User: How does a nanobody grip a site where aromatic and aliphatic side chains lie among charged ones, spread over strands and helices? The target is an archaeal DUF4258 domain-containing protein.

Target: MIINEVSIRNPIKKKLRFKHGINEEEINEVLLNNKPIFKKSRGLYLSIGFKQKYLTIIFSYDKINKMANIITAYPSSKWQINLYKEMKK

Starting nanobody: QVQLQESGGGLVQAGGSLRLSCAASGRTFSIGSYGWFRQAPGTEREFVAAIDGYGVFTYYADSVKGRFTISIDKAKNTVYLQMNSLKPEDTAVYYCAAGRSHNFNGDFEYWGQGTQVTVSS

A model of the two together, with the target as the first chain:
Amino acid sequence: MIINEVSIRNPIKKKLRFKHGINEEEINEVLLNNKPIFKKSRGLYLSIGFKQKYLTIIFSYDKINKMANIITAYPSSKWQINLYKEMKK
Amino acid sequence: QVQLQESGGGLVQAGGSLRLSCAASGRTFSIGSYGWFRQAPGTEREFVAAIDGYGVFTYYADSVKGRFTISIDKAKNTVYLQMNSLKPEDTAVYYCAAGRSHNFNGDFEYWGQGTQVTVSS
């Protein structure tokens, strides 16, 4: 999968910052530069990636514009970090 | 506050199948992970399987890979563990667990009371 652009609507940006302490730059770095793992289910993509901390990022994907539309993100749980490490071996 | 109630345990012969259910109630919108753990007498509780709240990623202990399947029905707030090709070593109390999406420790916070699974040889 190729992601050229990340889109986060303002209400979601505020929620992520307030509830999870996650800013747009962290999401951009994980999805654009840090080669996260991805899986698709029921029209959504879930990703696990690392930049300073492990993030789980849920997004819908616009195939035409190669754009990830962010739905939510949060710090990854222990089992998700273990999954990431296992898949990167 | 989340409440978890397991069901579906029982006695089954080796090679058989059983499906466990875990009904979640309360503030389930904040749950990022569900999991199954098990504990046999005289042992520590061990991890069995986990699934995210959207049902996208799953993760399994090596001892159950290929035999057990975790799934979620988000509309019913119910998590399942399908257990196939059961062995006597799978005999344990099985616990449903849940953790919030913003939990910085990354661990499960809410636990059910457990359901007994007994696999006879």

Expert: It has to cover the greasy groups while leaving the charges water or a partner. All structures and binding outcomes here are computed by a model rather than measured.

With each chain numbered sequentially, binder Ser33, Ala50, Asp52, Phe57, Tyr59 and Phe108 start out around the target's helical Trp79. CDR2 also lies across the target's strands, while CDR3 reaches its His20, Tyr74 and Pro75.

User: What do D52N, Y54F and T58P do in CDR2?

Expert: The calculation strongly disfavors them. Binder Asp52 originally meets target Leu46 and Trp79, and Tyr54 rests on target Leu44, Ile58 and Thr72. The variant has no reliable pose, and the lost charge, missing hydroxyl and rigid proline are all possible causes.

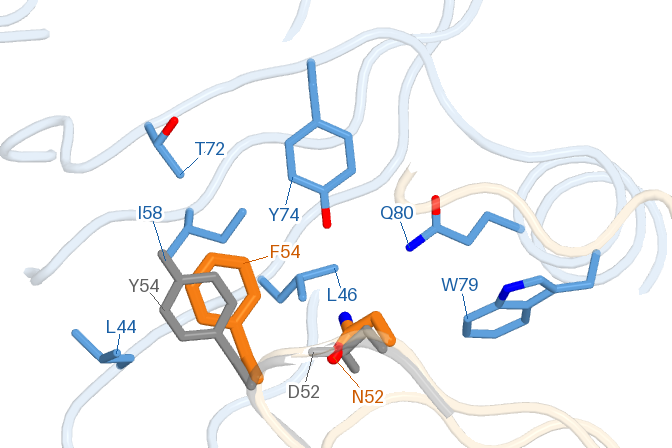
Y54F and D52N are overlaid on the earlier pose near target Leu44 and Trp79, with old side chains gray, new ones orange and target residues blue. Throughout, dashed lines are the polar contacts of just the one model drawn; the text goes by what most predictions agree on, which may be fewer bonds.

User: And S101E in CDR3?

Expert: It is favored and becomes the running best. Both serine and glutamate lie against target Tyr74, and binder Phe57 loses touch with target Ser47. The contacts do not explain the gain.

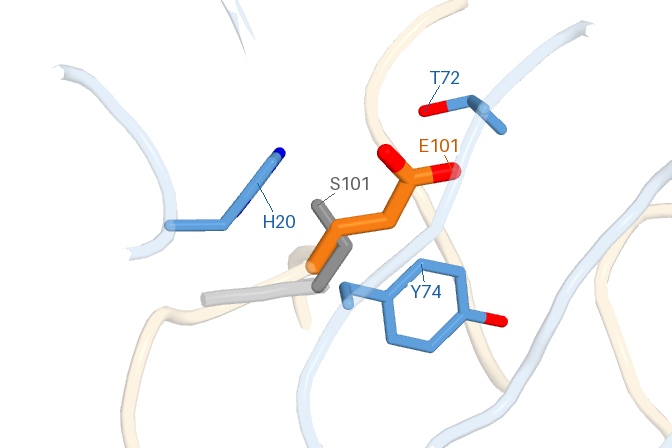
S101E is shown with target His20, Thr72 and Tyr74.

User: What about G32L in CDR1?

Expert: This replacement is heavily disfavored. Glycine only grazes target Tyr74, and the leucine variant cannot be placed with confidence. Added bulk or reduced backbone freedom may be awkward in this version of the binder.

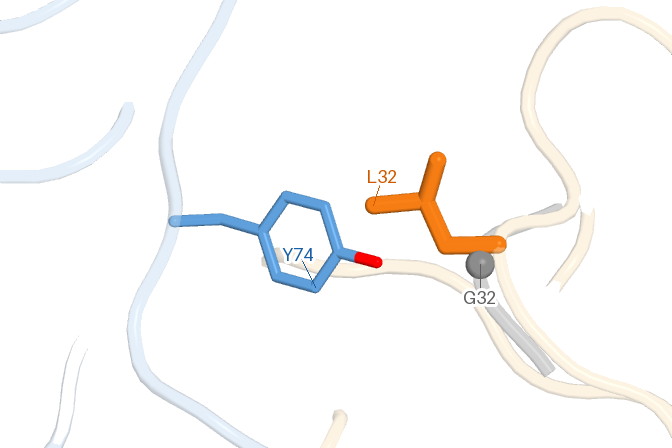
G32L is overlaid on the earlier pose beside target Tyr74.

User: How do A50V, G55N and V56L fare?

Expert: They fall far behind the running best. In CDR2, Ala50 touches target Trp79, Gly55 brushes target Ser41, and Val56 sits on target Lys39, Ser41 and Leu46. All three grow, so crowding is plausible, but no dependable pose confirms it.

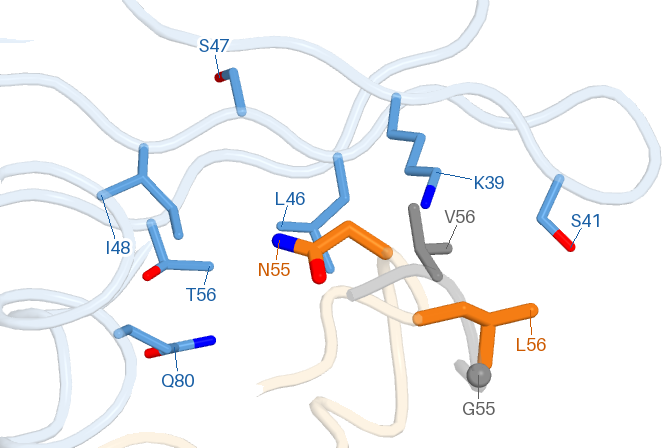
V56L and G55N are overlaid on the earlier pose near target Lys39, Ser41 and Leu46.

User: And V56D alone?

Expert: It is strongly disfavored, with no convincing complex. Although target Lys39 offers a positive charge nearby, valine also covers target Leu46. A carboxylate there would probably pay heavily for shedding its water.

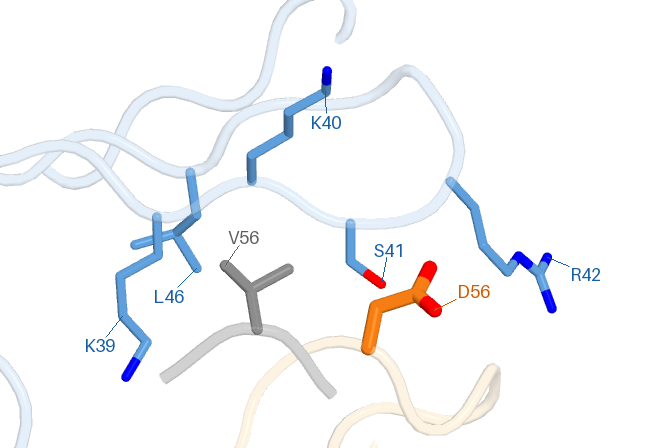
V56D appears with target Lys39, Ser41 and Leu46.

User: What comes of G32V, Y59L and N105W, one in each CDR?

Expert: The calculation disfavors the combination. Binder Val32 gains packing against target Tyr74, and Glu101 forms a salt bridge with target Lys19. However, Leu59 keeps only target Trp79, where tyrosine also reaches Asn82 and Leu83, and binder Trp105 finds no stable partner. Thinner coverage of the helix may outweigh the gains.

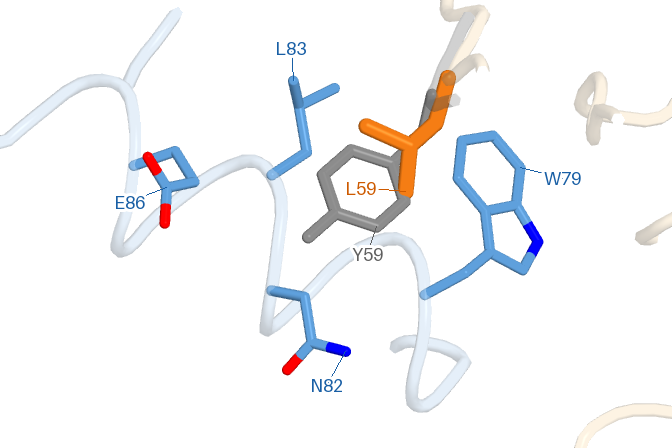
Y59L is shown with target Trp79, Asn82 and Leu83.

User: What about S33M, F57I and T58W?

Expert: The variant is sharply disfavored and its placement is uncertain. It removes the Ser33 hydroxyl from a position that hydrogen-bonds to target Trp79, trims the Phe57 ring spanning the target's strands and helix, and enlarges the binder's peripheral Thr58. None can be blamed alone.

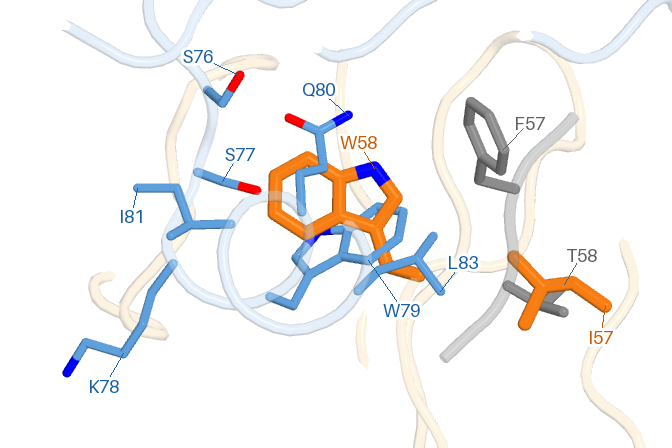
F57I and T58W are overlaid on the earlier pose near target Trp79 and Leu83.

User: And Y59H with N103V and N105T?

Expert: These are also strongly disfavored. In the running best, Tyr59 lies along the target helix, Asn103 touches target His20, and Asn105 skims target Pro75. Without a trustworthy new pose, the cause stays open.

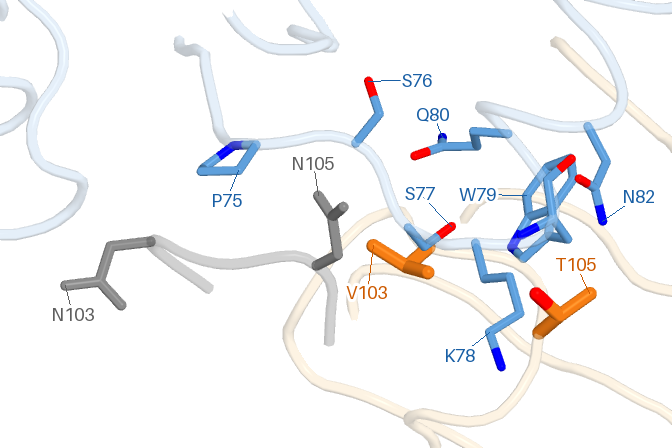
N103V and N105T are overlaid on the earlier pose near target Pro75 and Ser76.

User: How does CDR3 take E101I, H102V and D107E?

Expert: The calculation comes down heavily against them. Beforehand, binder Glu101 leans on target Tyr74, while binder His102 and Asp107 make only glancing contact. Two branched, nonpolar side chains might distort this polar loop, though no clear pose emerges.

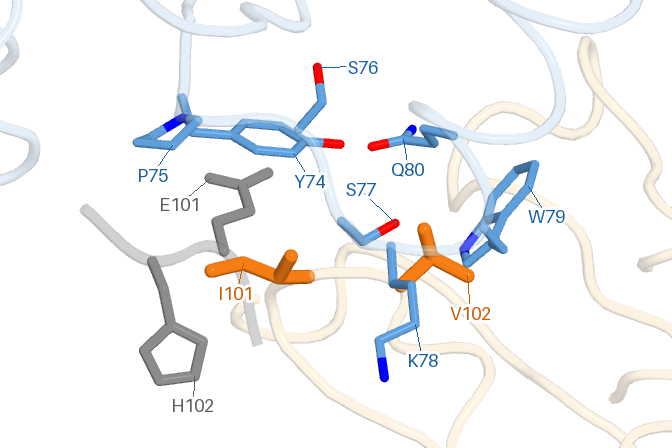
E101I and H102V are overlaid on the earlier pose near target Tyr74 and Pro75.

User: What does reversing a charge with E101R do?

Expert: The result is essentially unchanged, so Glu101 stays. Arginine rests against target Tyr74 just as glutamate does. This suggests that a long polar side chain matters more here than the sign of its charge.

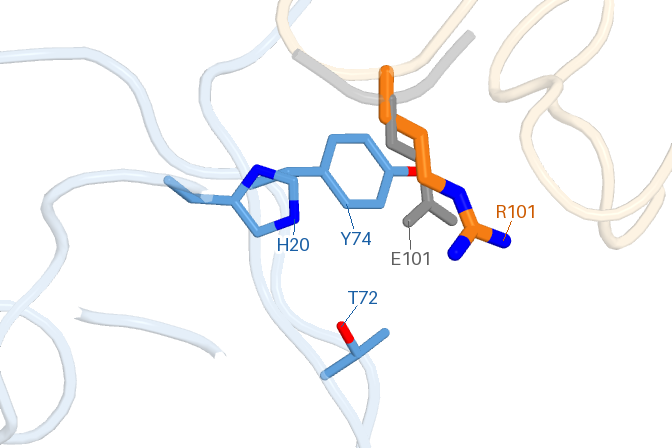
E101R appears with target His20, Thr72 and Tyr74.

User: What about G32L, F57L and D107E together?

Expert: The calculation favors them, and all three enter the running best. Binder Leu32 now packs against target Tyr74. Leu57 gives up target Ile37, Phe38 and Ile48 but adds Gln80. Where Asp107 hardly reaches target Lys78, the longer Glu107 lies along target Ser77, Lys78 and Trp79, hydrogen-bonding to the tryptophan, including its backbone.

G32L alone is heavily disfavored, so its effect appears to depend on the accompanying replacements. Their separate contributions are unresolved.

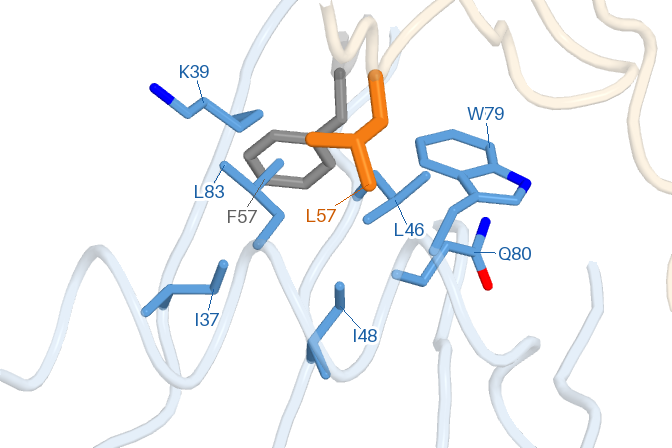
F57L is shown with target Lys39, Leu46, Trp79 and Leu83.

User: And G55P in CDR2?

Expert: It is strongly disfavored and yields no reliable pose. Glycine scarcely meets target Ser41, so its value may lie in allowing a loop shape that proline's ring forbids.

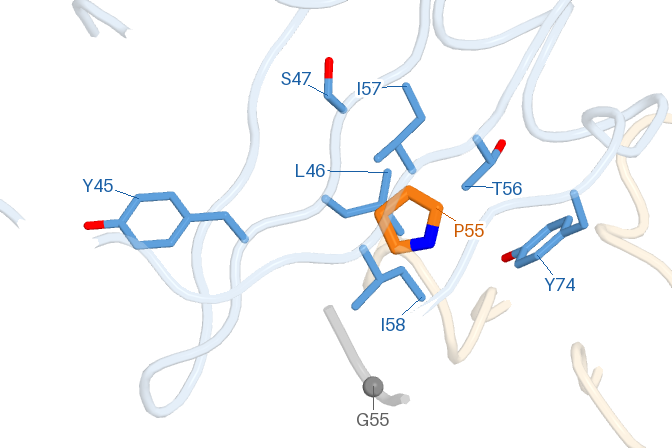
G55P is overlaid on the earlier pose near target Tyr45 and Leu46.

User: How does Y59K fare?

Expert: It is disfavored by a wide margin. Binder Tyr59 covers target Trp79, Asn82, Leu83 and Glu86, and hydrogen-bonds to that glutamate. Lysine retains only Trp79 and forms no salt bridge with Glu86. The broad ring seems to suit this helix better than a flexible cation.

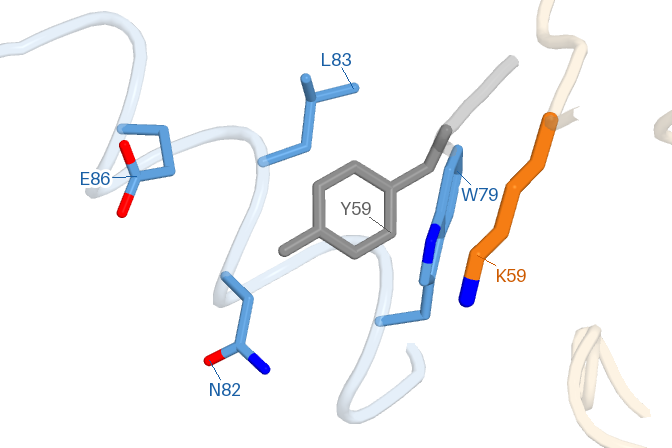
Y59K appears with target Trp79, Asn82, Leu83 and Glu86.

User: What about L32D?

Expert: The calculation disfavors it. Aspartate still touches target Tyr74, but binder Glu107 loses its packing with target Lys78 and Trp79 and its bond to the latter's backbone. The new charge may suit the aromatic face less well and unsettle CDR3.

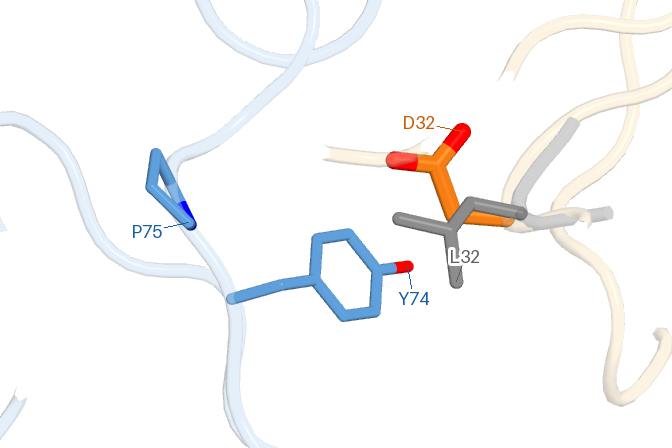
L32D is shown with target Tyr74 and Pro75.

User: And V56E?

Expert: This variant is heavily disfavored, with no credible placement. Binder Val56 nestles among target Lys39, Lys40, Ser41, Leu44 and Leu46. Both acids fare badly here, suggesting that compact nonpolar packing matters more than pairing with the lysines.

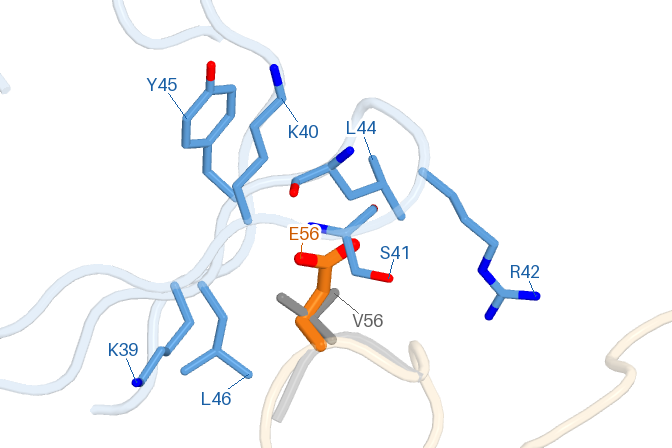
V56E is overlaid on the earlier pose near target Lys39, Leu44 and Leu46.

User: What does L57G do?

Expert: It is strongly favored and becomes the running best. Leucine touches target Lys39, Leu46, Trp79, Gln80 and Leu83, whereas glycine merely brushes Leu46 and Trp79. Target Glu86 loses its hydrogen bond with binder Tyr59 but regains a salt bridge with framework Lys65, present in the starting design. These contacts hardly explain so large a gain; glycine may relieve crowding or let CDR2 relax.

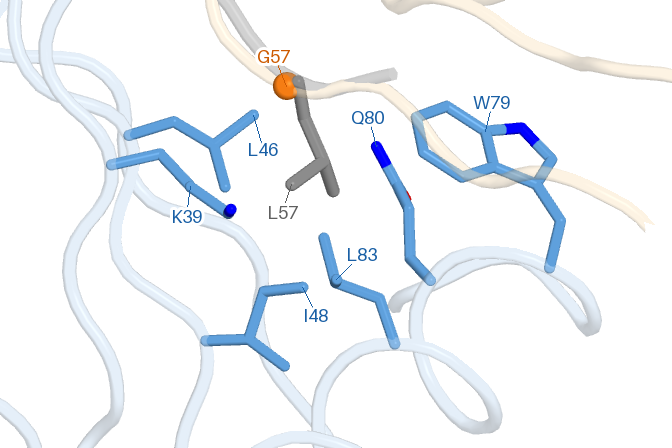
L57G appears with target Leu46, Trp79 and Leu83.

User: And E107L?

Expert: The calculation strongly disfavors it. Binder Glu107 hydrogen-bonds to target Ser77 and the backbone of Trp79, while leucine makes no lasting contact. Backbone NH groups are exposed at the start of a helix, which probably makes a carboxylate a good fit here.

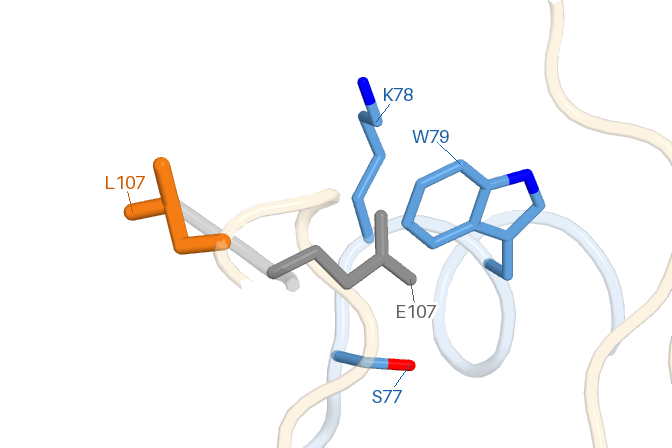
E107L is shown with target Ser77, Lys78 and Trp79.

User: Which design is best overall, and what does this target want?

Expert: The best carries G32L, F57G, S101E and D107E. It is strongly favored over the start, with a confidently predicted interface.

Final nanobody: QVQLQESGGGLVQAGGSLRLSCAASGRTFSILSYGWFRQAPGTEREFVAAIDGYGVGTYYADSVKGRFTISIDKAKNTVYLQMNSLKPEDTAVYYCAAGREHNFNGEFEYWGQGTQVTVSS

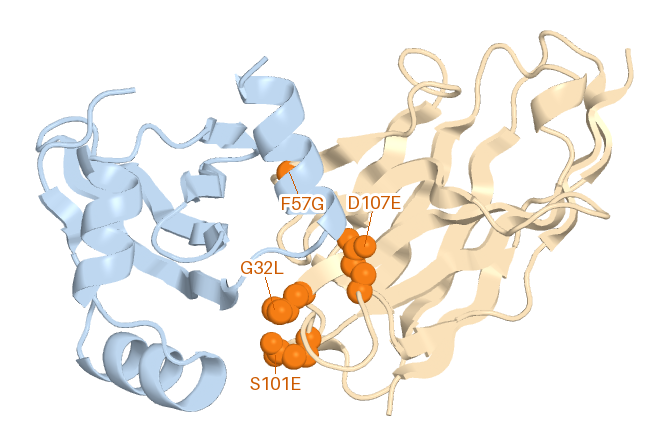
The final complex has the target in pale blue and the binder in pale orange, with side chains that differ from the start as orange spheres.

The predictions favor surrounding target Trp79 with the binder's small Ser33, Ala50 and Asp52, with aromatic Tyr59 along the same helix and Glu107 accepting hydrogen bonds at its start. On the strands, they favor compact, nonpolar Val56 against target Leu44 and Leu46, with binder Tyr54 alongside. The side chains at binder positions 33, 50, 52 and 54 are never varied alone, so their requirements are less certain.

Elsewhere in the binder, the calculation prefers glycine at 55 and 57, and leucine over aspartate at 32, though that leucine depends on its context. Position 101 accepts a long side chain of either charge where tested. For predicted binding, avoid acids at 56, proline at 55, lysine in place of the ring at 59, and leucine in place of the carboxylate at 107.